The target is a bacterial nuclear transport factor 2 family protein.

Target sequence: MQDAIAELEERLRQAMLASDVAALDELIADDLVFTLPTGALANKQMDLDAHRSGSEKLTAVKFLERQVQIYDKVAIVTVKTELAGTYEGENLTGTYRYTRVWAQPQGRWQIVAGHVSRVL

Starting minibinder: SDIEEELKKVIEEELKEFYSALIKAQKKKGKKDPKEIQKIFEKFAKKTNKKLRKILKKFKDKEDEEELRQAMMIAHMQFRAEAFKIIEKFLSEN

Computed backbone of the complex, before any changes:
């Protein structure tokens, strides 16, 4: 179960870096709630559009200090992430920490919630 | 701050117009066409970006460059987050 989440997290990293919307669509639950560094709440379609439109373009995604906690059919991942790239043309390069919640709303592991903050 | 208030005002005005444009397109086509919704969203995202950058230019000599960059990123994230909530609600209504 820890290995399954680790494999899914690597698929997510590759999809983010490649802006692979089809992979992201598979990995992300339809009712995703994701808290942005601003406190704004993003939904699944905003996330997919960010990659599809190129408003978010990542040239590096590096996971560090990944921790996985399994609670029955729920997994909580925390991971320090070094990002390089742009958001709406603004440099977003920096160090962040994600919390992601994986669950099985359709009988397979999907991201159902998350939060990202900058690491200062 | 003055810049945050000006950016917020632009975002609020553009989101109101965006919603109105969705309603007009639905009435014209008789349906909620996802391709038309995306086209309208992209038009307003582009227009909003232009207006936000105009505000940024006003404050370029008065504020720290990093603070201006972060204010712009925050503004873009706020506009897109609210716009996609509007789309989600619009598509869920009969």
């Amino acid at each position: 179960m820890q290995d399954a989440i680790a494999e899914l997290e690597e698929r997510l990293r590759q999809a983010m870096l490649a802006s692979d919307v089809a992979a992201l669509d598979e990995l992300i639950a339809d009712d995703l709630v994701f808290t942005l560094p601003t406190g704004a709440l993003a939904n699944k379609q905003m996330d997919l559009d960010a990659h599809r439109s190129g408003s978010e373009k990542l040239t590096a995604v590096k996971f560090l200090e990944r921790q996985v906690q399994i609670y029955d059919k729920v997994a909580i991942v925390t991971v320090k992430t070094e990002l390089a790239g742009t958001y709406e043309g603004e440099n977003l390069t920096g160090t962040y920490r994600y919390t992601r919640v994986w669950a099985q709303p359709q009988g397979r592991w999907q991201i159902v919630a998350g939060h990202v903050s900058r690491v200062l | 701050s003055d810049i945050e208030e000006e950016l917020k005002k632009v975002i609020e005005e553009e989101l109101k117009e965006f919603y109105s444009a969705l309603i007009k397109a639905q009435k014209k086509k008789g349906k909620k066409d996802p391709k038309e919704i995306q086209k309208i969203f992209e038009k307003f995202a582009k227009k909003t970006n232009k207006k936000l950058r105009k505000i940024l230019k006003k404050f370029k000599d008065k504020e720290d460059e990093e603070e201006l960059r972060q204010a712009m990123m925050i503004a873009h994230m706020q506009f897109r987050a609210e716009a996609f909530k509007i789309i989600e609600k619009f598509l869920s209504e009969n």

All structures and binding effects described here are computed predictions, not measurements.

## Candidate 1: I74D/A81V

On the binder's third helix, I74 rests against target T38 and A81 against target M46. Compared with the starting design, I74D/A81V produces far looser predicted binding. No reliable binding pose emerges, so the fault could lie with the new charge, the extra bulk or both. The starting sequence remains the working design.

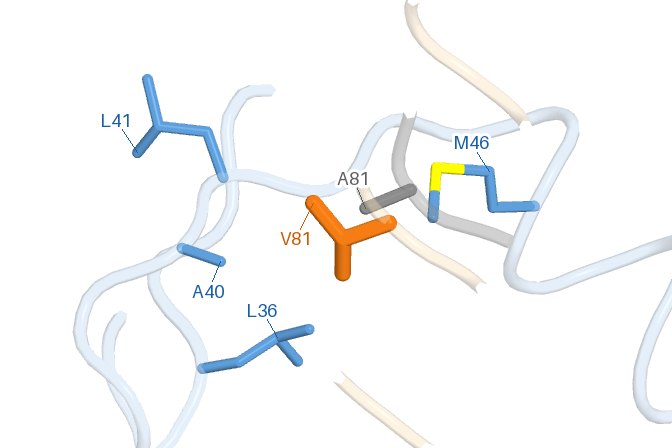
A81V near target L36, A40, L41 and M46, with the old side chain in gray, the new one in orange and target residues in blue. Dashes in these pictures mark polar contacts in a single prediction; the description keeps to bonds found in a majority of the models.

## Candidate 2: R53H/Q78W

R53, on the binder's second helix, forms a salt bridge with target E90 and a hydrogen bond to the backbone of E88. Binder Q78 only grazes target T38 and A40. The prediction is that R53H/Q78W greatly weakens binding. The pose is uncertain, but histidine, shorter and mostly neutral, is unlikely to preserve that bridge.

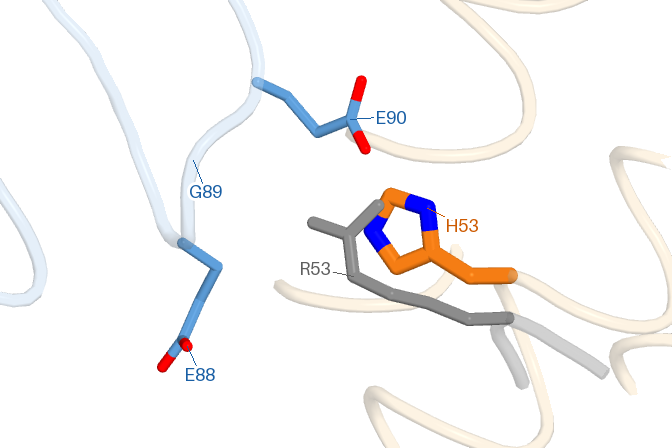
R53H beside target E88, G89 and E90.

## Candidate 3: Q70E/M73W

Binder Q70 brushes target R118, while M73 lies against the target's loop residues E90 and L92. Under Q70E/M73W, modelled binding is much worse, with no convincing pose. A rigid tryptophan may not fit where flexible methionine does, though the glutamate could also contribute.

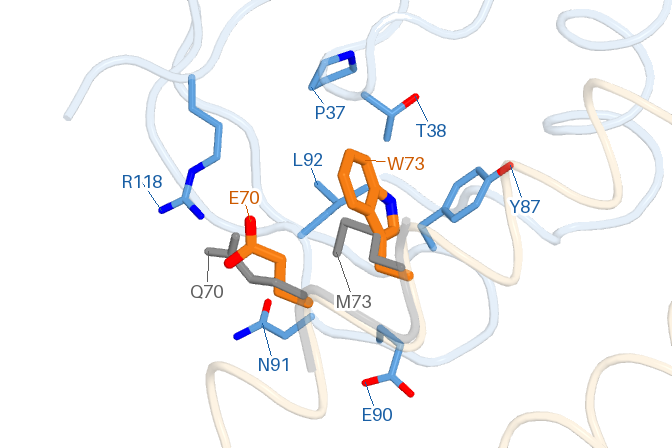
Q70E/M73W laid onto the working design's pose, near target E90, L92 and R118.

## Candidate 4: A81M/F84T

Binder A81 and F84 both touch target M46. F84 also covers target Q45 and D49 and makes a backbone hydrogen bond to N43. With A81M/F84T, the binder is expected to hold the target far less tightly. Its placement is unresolved, but the pair plausibly crowds a small site while stripping a broad aromatic surface from the next helical turn.

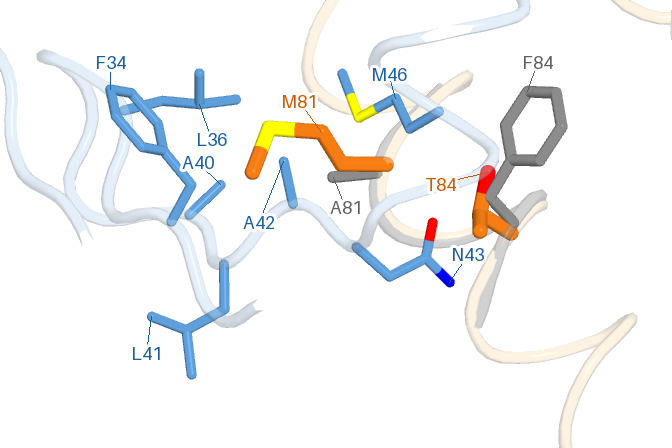
A81M/F84T overlaid on the earlier pose, near target A40, N43 and M46.

## Candidate 5: R69Q/I74M

Binder R69 leans on target N91 and hydrogen-bonds to its backbone, despite sitting near the like-charged target R118. Binder I74 contacts target T38. R69Q/I74M brings a large predicted loss of affinity and no dependable pose. Any relief from repulsion may be outweighed by losing arginine's reach or isoleucine's fit.

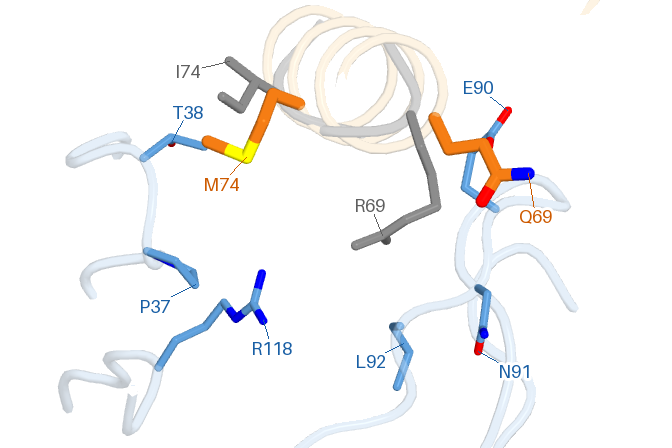
R69Q/I74M placed on the earlier pose, with target T38, N91 and R118.

## Candidate 6: E66R/R80Y

Binder E66 scarcely reaches target R118. Binder R80 forms salt bridges with target D49 and E88 and a hydrogen bond with S55. Relative to the working design, E66R/R80Y gives much looser computed binding. The new contacts cannot be trusted, but neutral tyrosine cannot pair charges with two acids, making it the likelier cause.

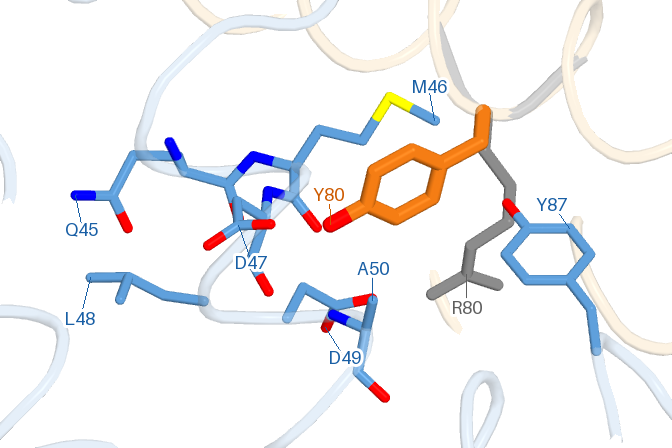
R80Y overlaid on the earlier pose, near target M46, D49 and Y87.

## Candidate 7: R53Q/K85E

These mutations replace binder R53, the partner of target E88 and E90, and binder K85, which skims target L41 and N43. R53Q/K85E is predicted to weaken binding sharply, leaving no clear pose. Glutamine can donate hydrogen bonds but has no charge to offer E90. Both mutations also make the binder more negative, probably unhelpful at an acid-rich site.

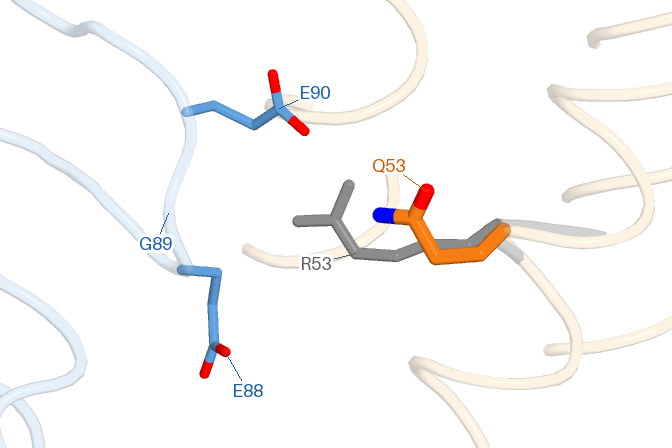
R53Q laid onto the earlier pose, beside target E88, G89 and E90.

## Candidate 8: R69K/H76F

Binder R69 holds the backbone of target N91, and binder H76 nestles against target Y87 and E88. Under R69K/H76F, predicted binding is far worse and the pose is unsettled. Keeping a charge and a ring is apparently not enough: lysine lacks arginine's broad hydrogen-bonding head, and phenylalanine lacks histidine's polarity. Either could matter.

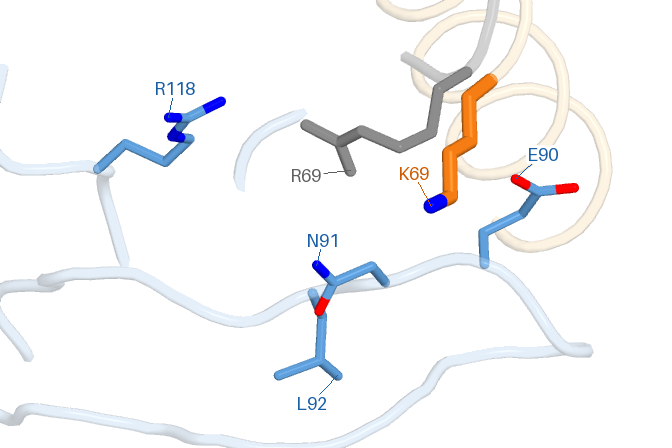
R69K placed on the earlier pose, near target N91 and R118.

## Candidate 9: Q38R/R80K

Binder Q38 hydrogen-bonds to target D49, one of the acids that binder R80 bridges. With Q38R/R80K, the binder is expected to bind much less avidly, and no trustworthy pose appears. Lysine may be unable to span target D49, S55 and E88 as arginine does, and a new arginine nearby does not appear to compensate.

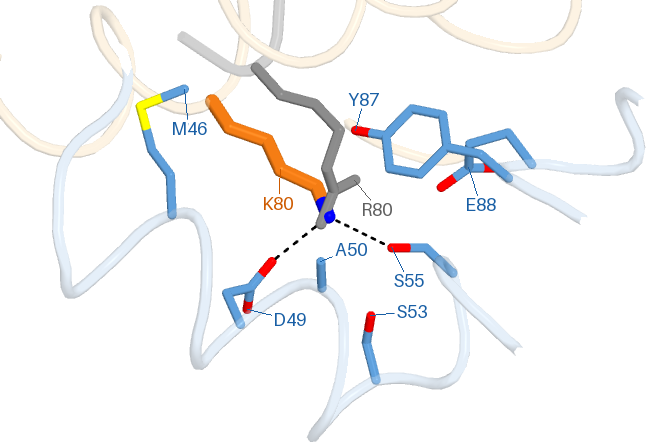
R80K among target D49, S55, Y87 and E88.

## Candidate 10: R53P/E66Q

Binder R53 engages target E88 and E90, whereas binder E66 has only a glancing contact with target R118. R53P/E66Q leads to a steep drop in computed affinity, without a credible pose. Proline is the natural suspect, since it removes the charge and tends to disrupt helices.

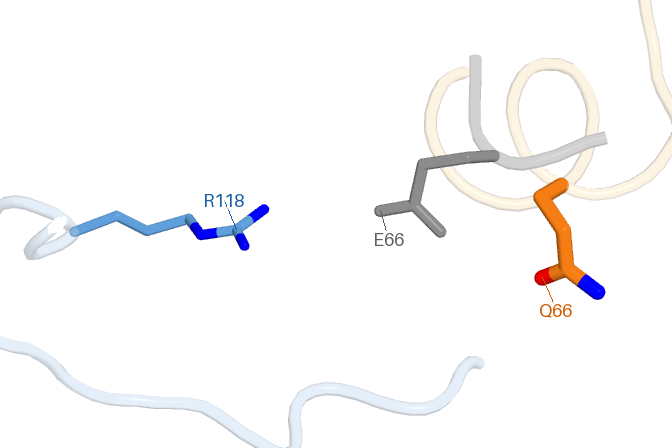
E66Q overlaid on the earlier pose, beside target R118.

## Candidate 11: Q38E/F41Y

Both binder residues meet target D49, Q38 through a hydrogen bond and F41 only faintly. Against the working design, Q38E/F41Y produces far looser predicted binding. The geometry is uncertain, but glutamate would replace a hydrogen-bond donor with a negative charge that probably repels D49.

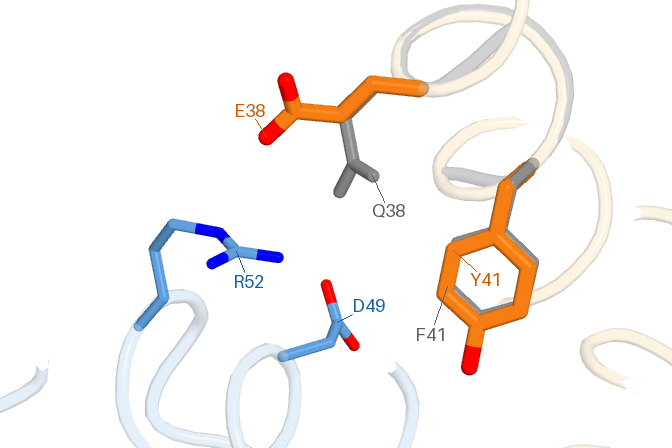
Q38E/F41Y laid onto the earlier pose, near target D49 and R52.

## Candidate 12: N49R/I74D

Binder N49, on the second helix, has no lasting contact with the target, and binder I74 sits against target T38. The prediction is that N49R/I74D greatly strengthens binding, and it becomes the working design.

The new R49 forms a salt bridge with target E88. Binder D74 keeps the T38 contact and adds a bridge to target R118, which binder Q70 now also presses against and hydrogen-bonds. Matching charges at separate spots probably explains the gain, though neither mutation is tested alone. I74D also appears in candidate 1, which points suspicion there toward A81V.

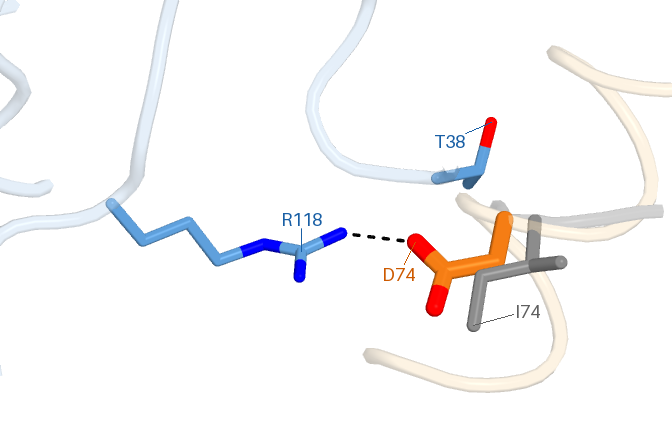
I74D with target T38 and R118.

## Candidate 13: M77K/R80L

In the new working design, binder M77 lies on target Y87, and binder R80 still links target D49, S55 and E88. Under M77K/R80L, modelled binding is much worse, with no reliable pose. The chemistry seems reversed: a charge lands on a hydrophobic contact, while a hydrophobic side chain faces the acids.

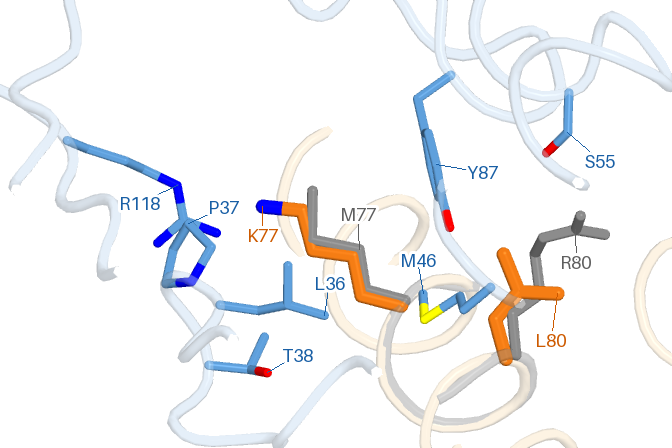
M77K/R80L placed on the working design's pose, near target T38, M46, S55 and Y87.

## Candidate 14: A21E/M73L

A21, on the binder's first helix, makes no consistent target contact. Binder M73 touches target Y87, E90 and L92. With A21E/M73L, the binder is expected to bind more avidly, and both mutations join the working design.

L73 keeps the E90 and L92 contacts but gives up Y87. Meanwhile, binder R80 gains a hydrogen bond to target Y87 and contact with M46. The more compact leucine may let its surroundings settle better. E21 stays out of the interface, but an indirect contribution cannot be excluded.

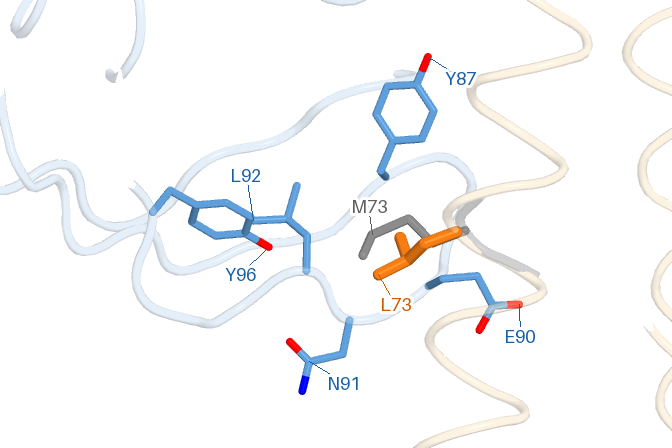
M73L near target Y87, E90 and L92.

## Candidate 15: R53H/A81V

Binder R53 pairs with target E90, and binder A81 abuts target M46. R53H/A81V brings a large predicted loss of affinity.

H53 has no steady partner. V81 reaches target A40 as well as M46, but the hydrogen bonds from binder R80 to target Y87 and from binder F84 to target N43 disappear. Binder E42 no longer sits close to the like-charged target D49, apparently too small a relief to offset these losses.

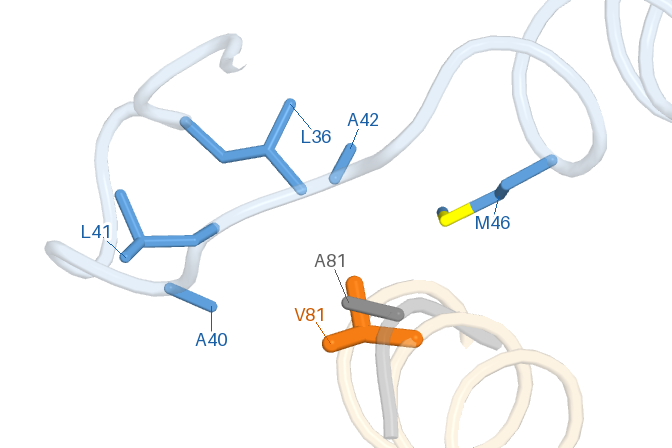
A81V among target L36, A40, L41, A42 and M46.

## Candidate 16: H76A/R80Y

Binder H76 and R80 both lie against target Y87 and E88, with R80 also engaging target M46, D49 and S55. Compared with the working design, H76A/R80Y gives far looser computed binding and no clear pose. Alanine removes packing surface, and as in candidate 6, tyrosine probably cannot stand in for arginine's salt bridges.

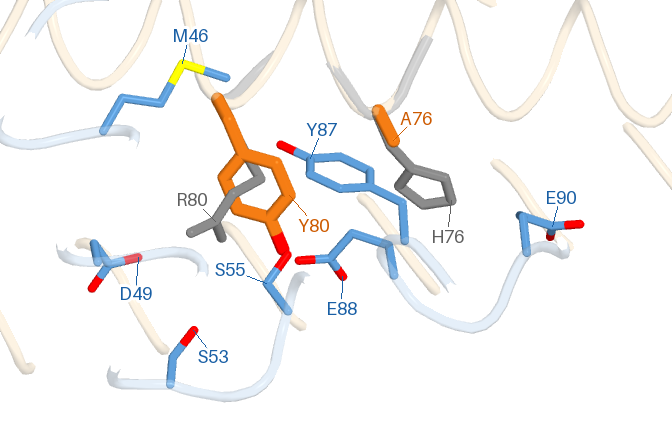
H76A/R80Y overlaid on the working design's pose, near target D49, S55, Y87 and E88.

## Candidate 17: K35D/A81V

K35, on the binder's second helix, has no regular target partner, while binder A81 touches target M46. K35D/A81V is predicted to weaken binding greatly.

D35 makes no steady contact either. V81 again adds target A40, and again the hydrogen bonds to target Y87 and N43 vanish. Seeing this alongside a different second mutation suggests that branched valine nudges the helix out of position.

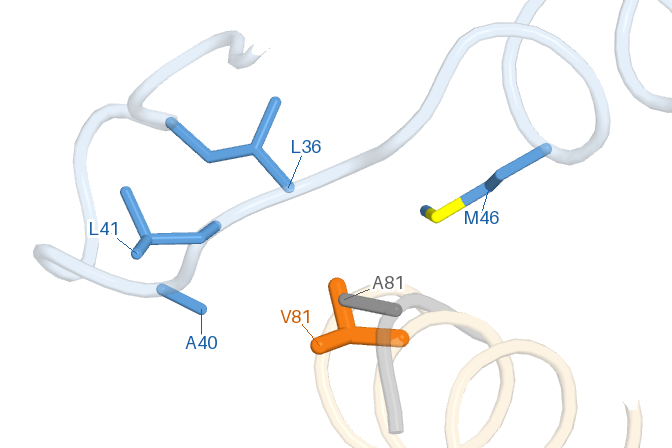
A81V beside target L36, A40, L41 and M46.

## What the target wants

The best design is candidate 14, carrying A21E/N49R/M73L/I74D, with a confidently modelled interface and far stronger predicted binding than the start.

Final sequence: SDIEEELKKVIEEELKEFYSELIKAQKKKGKKDPKEIQKIFEKFAKKTRKKLRKILKKFKDKEDEEELRQAMLDAHMQFRAEAFKIIEKFLSEN

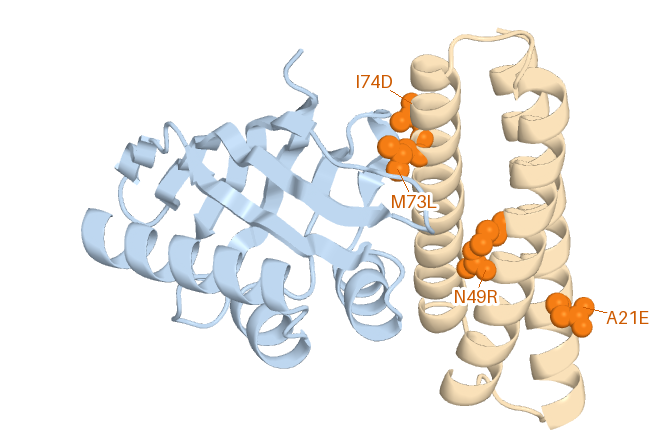
The final complex, with the target in pale blue, the binder in pale orange and the mutated side chains as orange spheres.

The predictions favor well-placed charges: binder R80 between target D49 and E88, arginines at binder positions 49 and 53 for target E88 and E90, and aspartate at 74 for target R118. They also favor keeping the binder's hydrogen-bond donors Q38 and R69, which serve target D49 and N91.

Along the binder's third helix, the preferred packing puts leucine at 73 against target E90 and L92, histidine at 76 and methionine at 77 against target Y87, and a small alanine at 81 and aromatic phenylalanine at 84 against target M46.

The predictions argue against replacing binder R53 or R80, enlarging positions 73 or 81, or putting an acid at 38. Because every mutation comes paired with another, these are inferences, best supported at 53, 80 and 81, where predicted losses recur with different partners.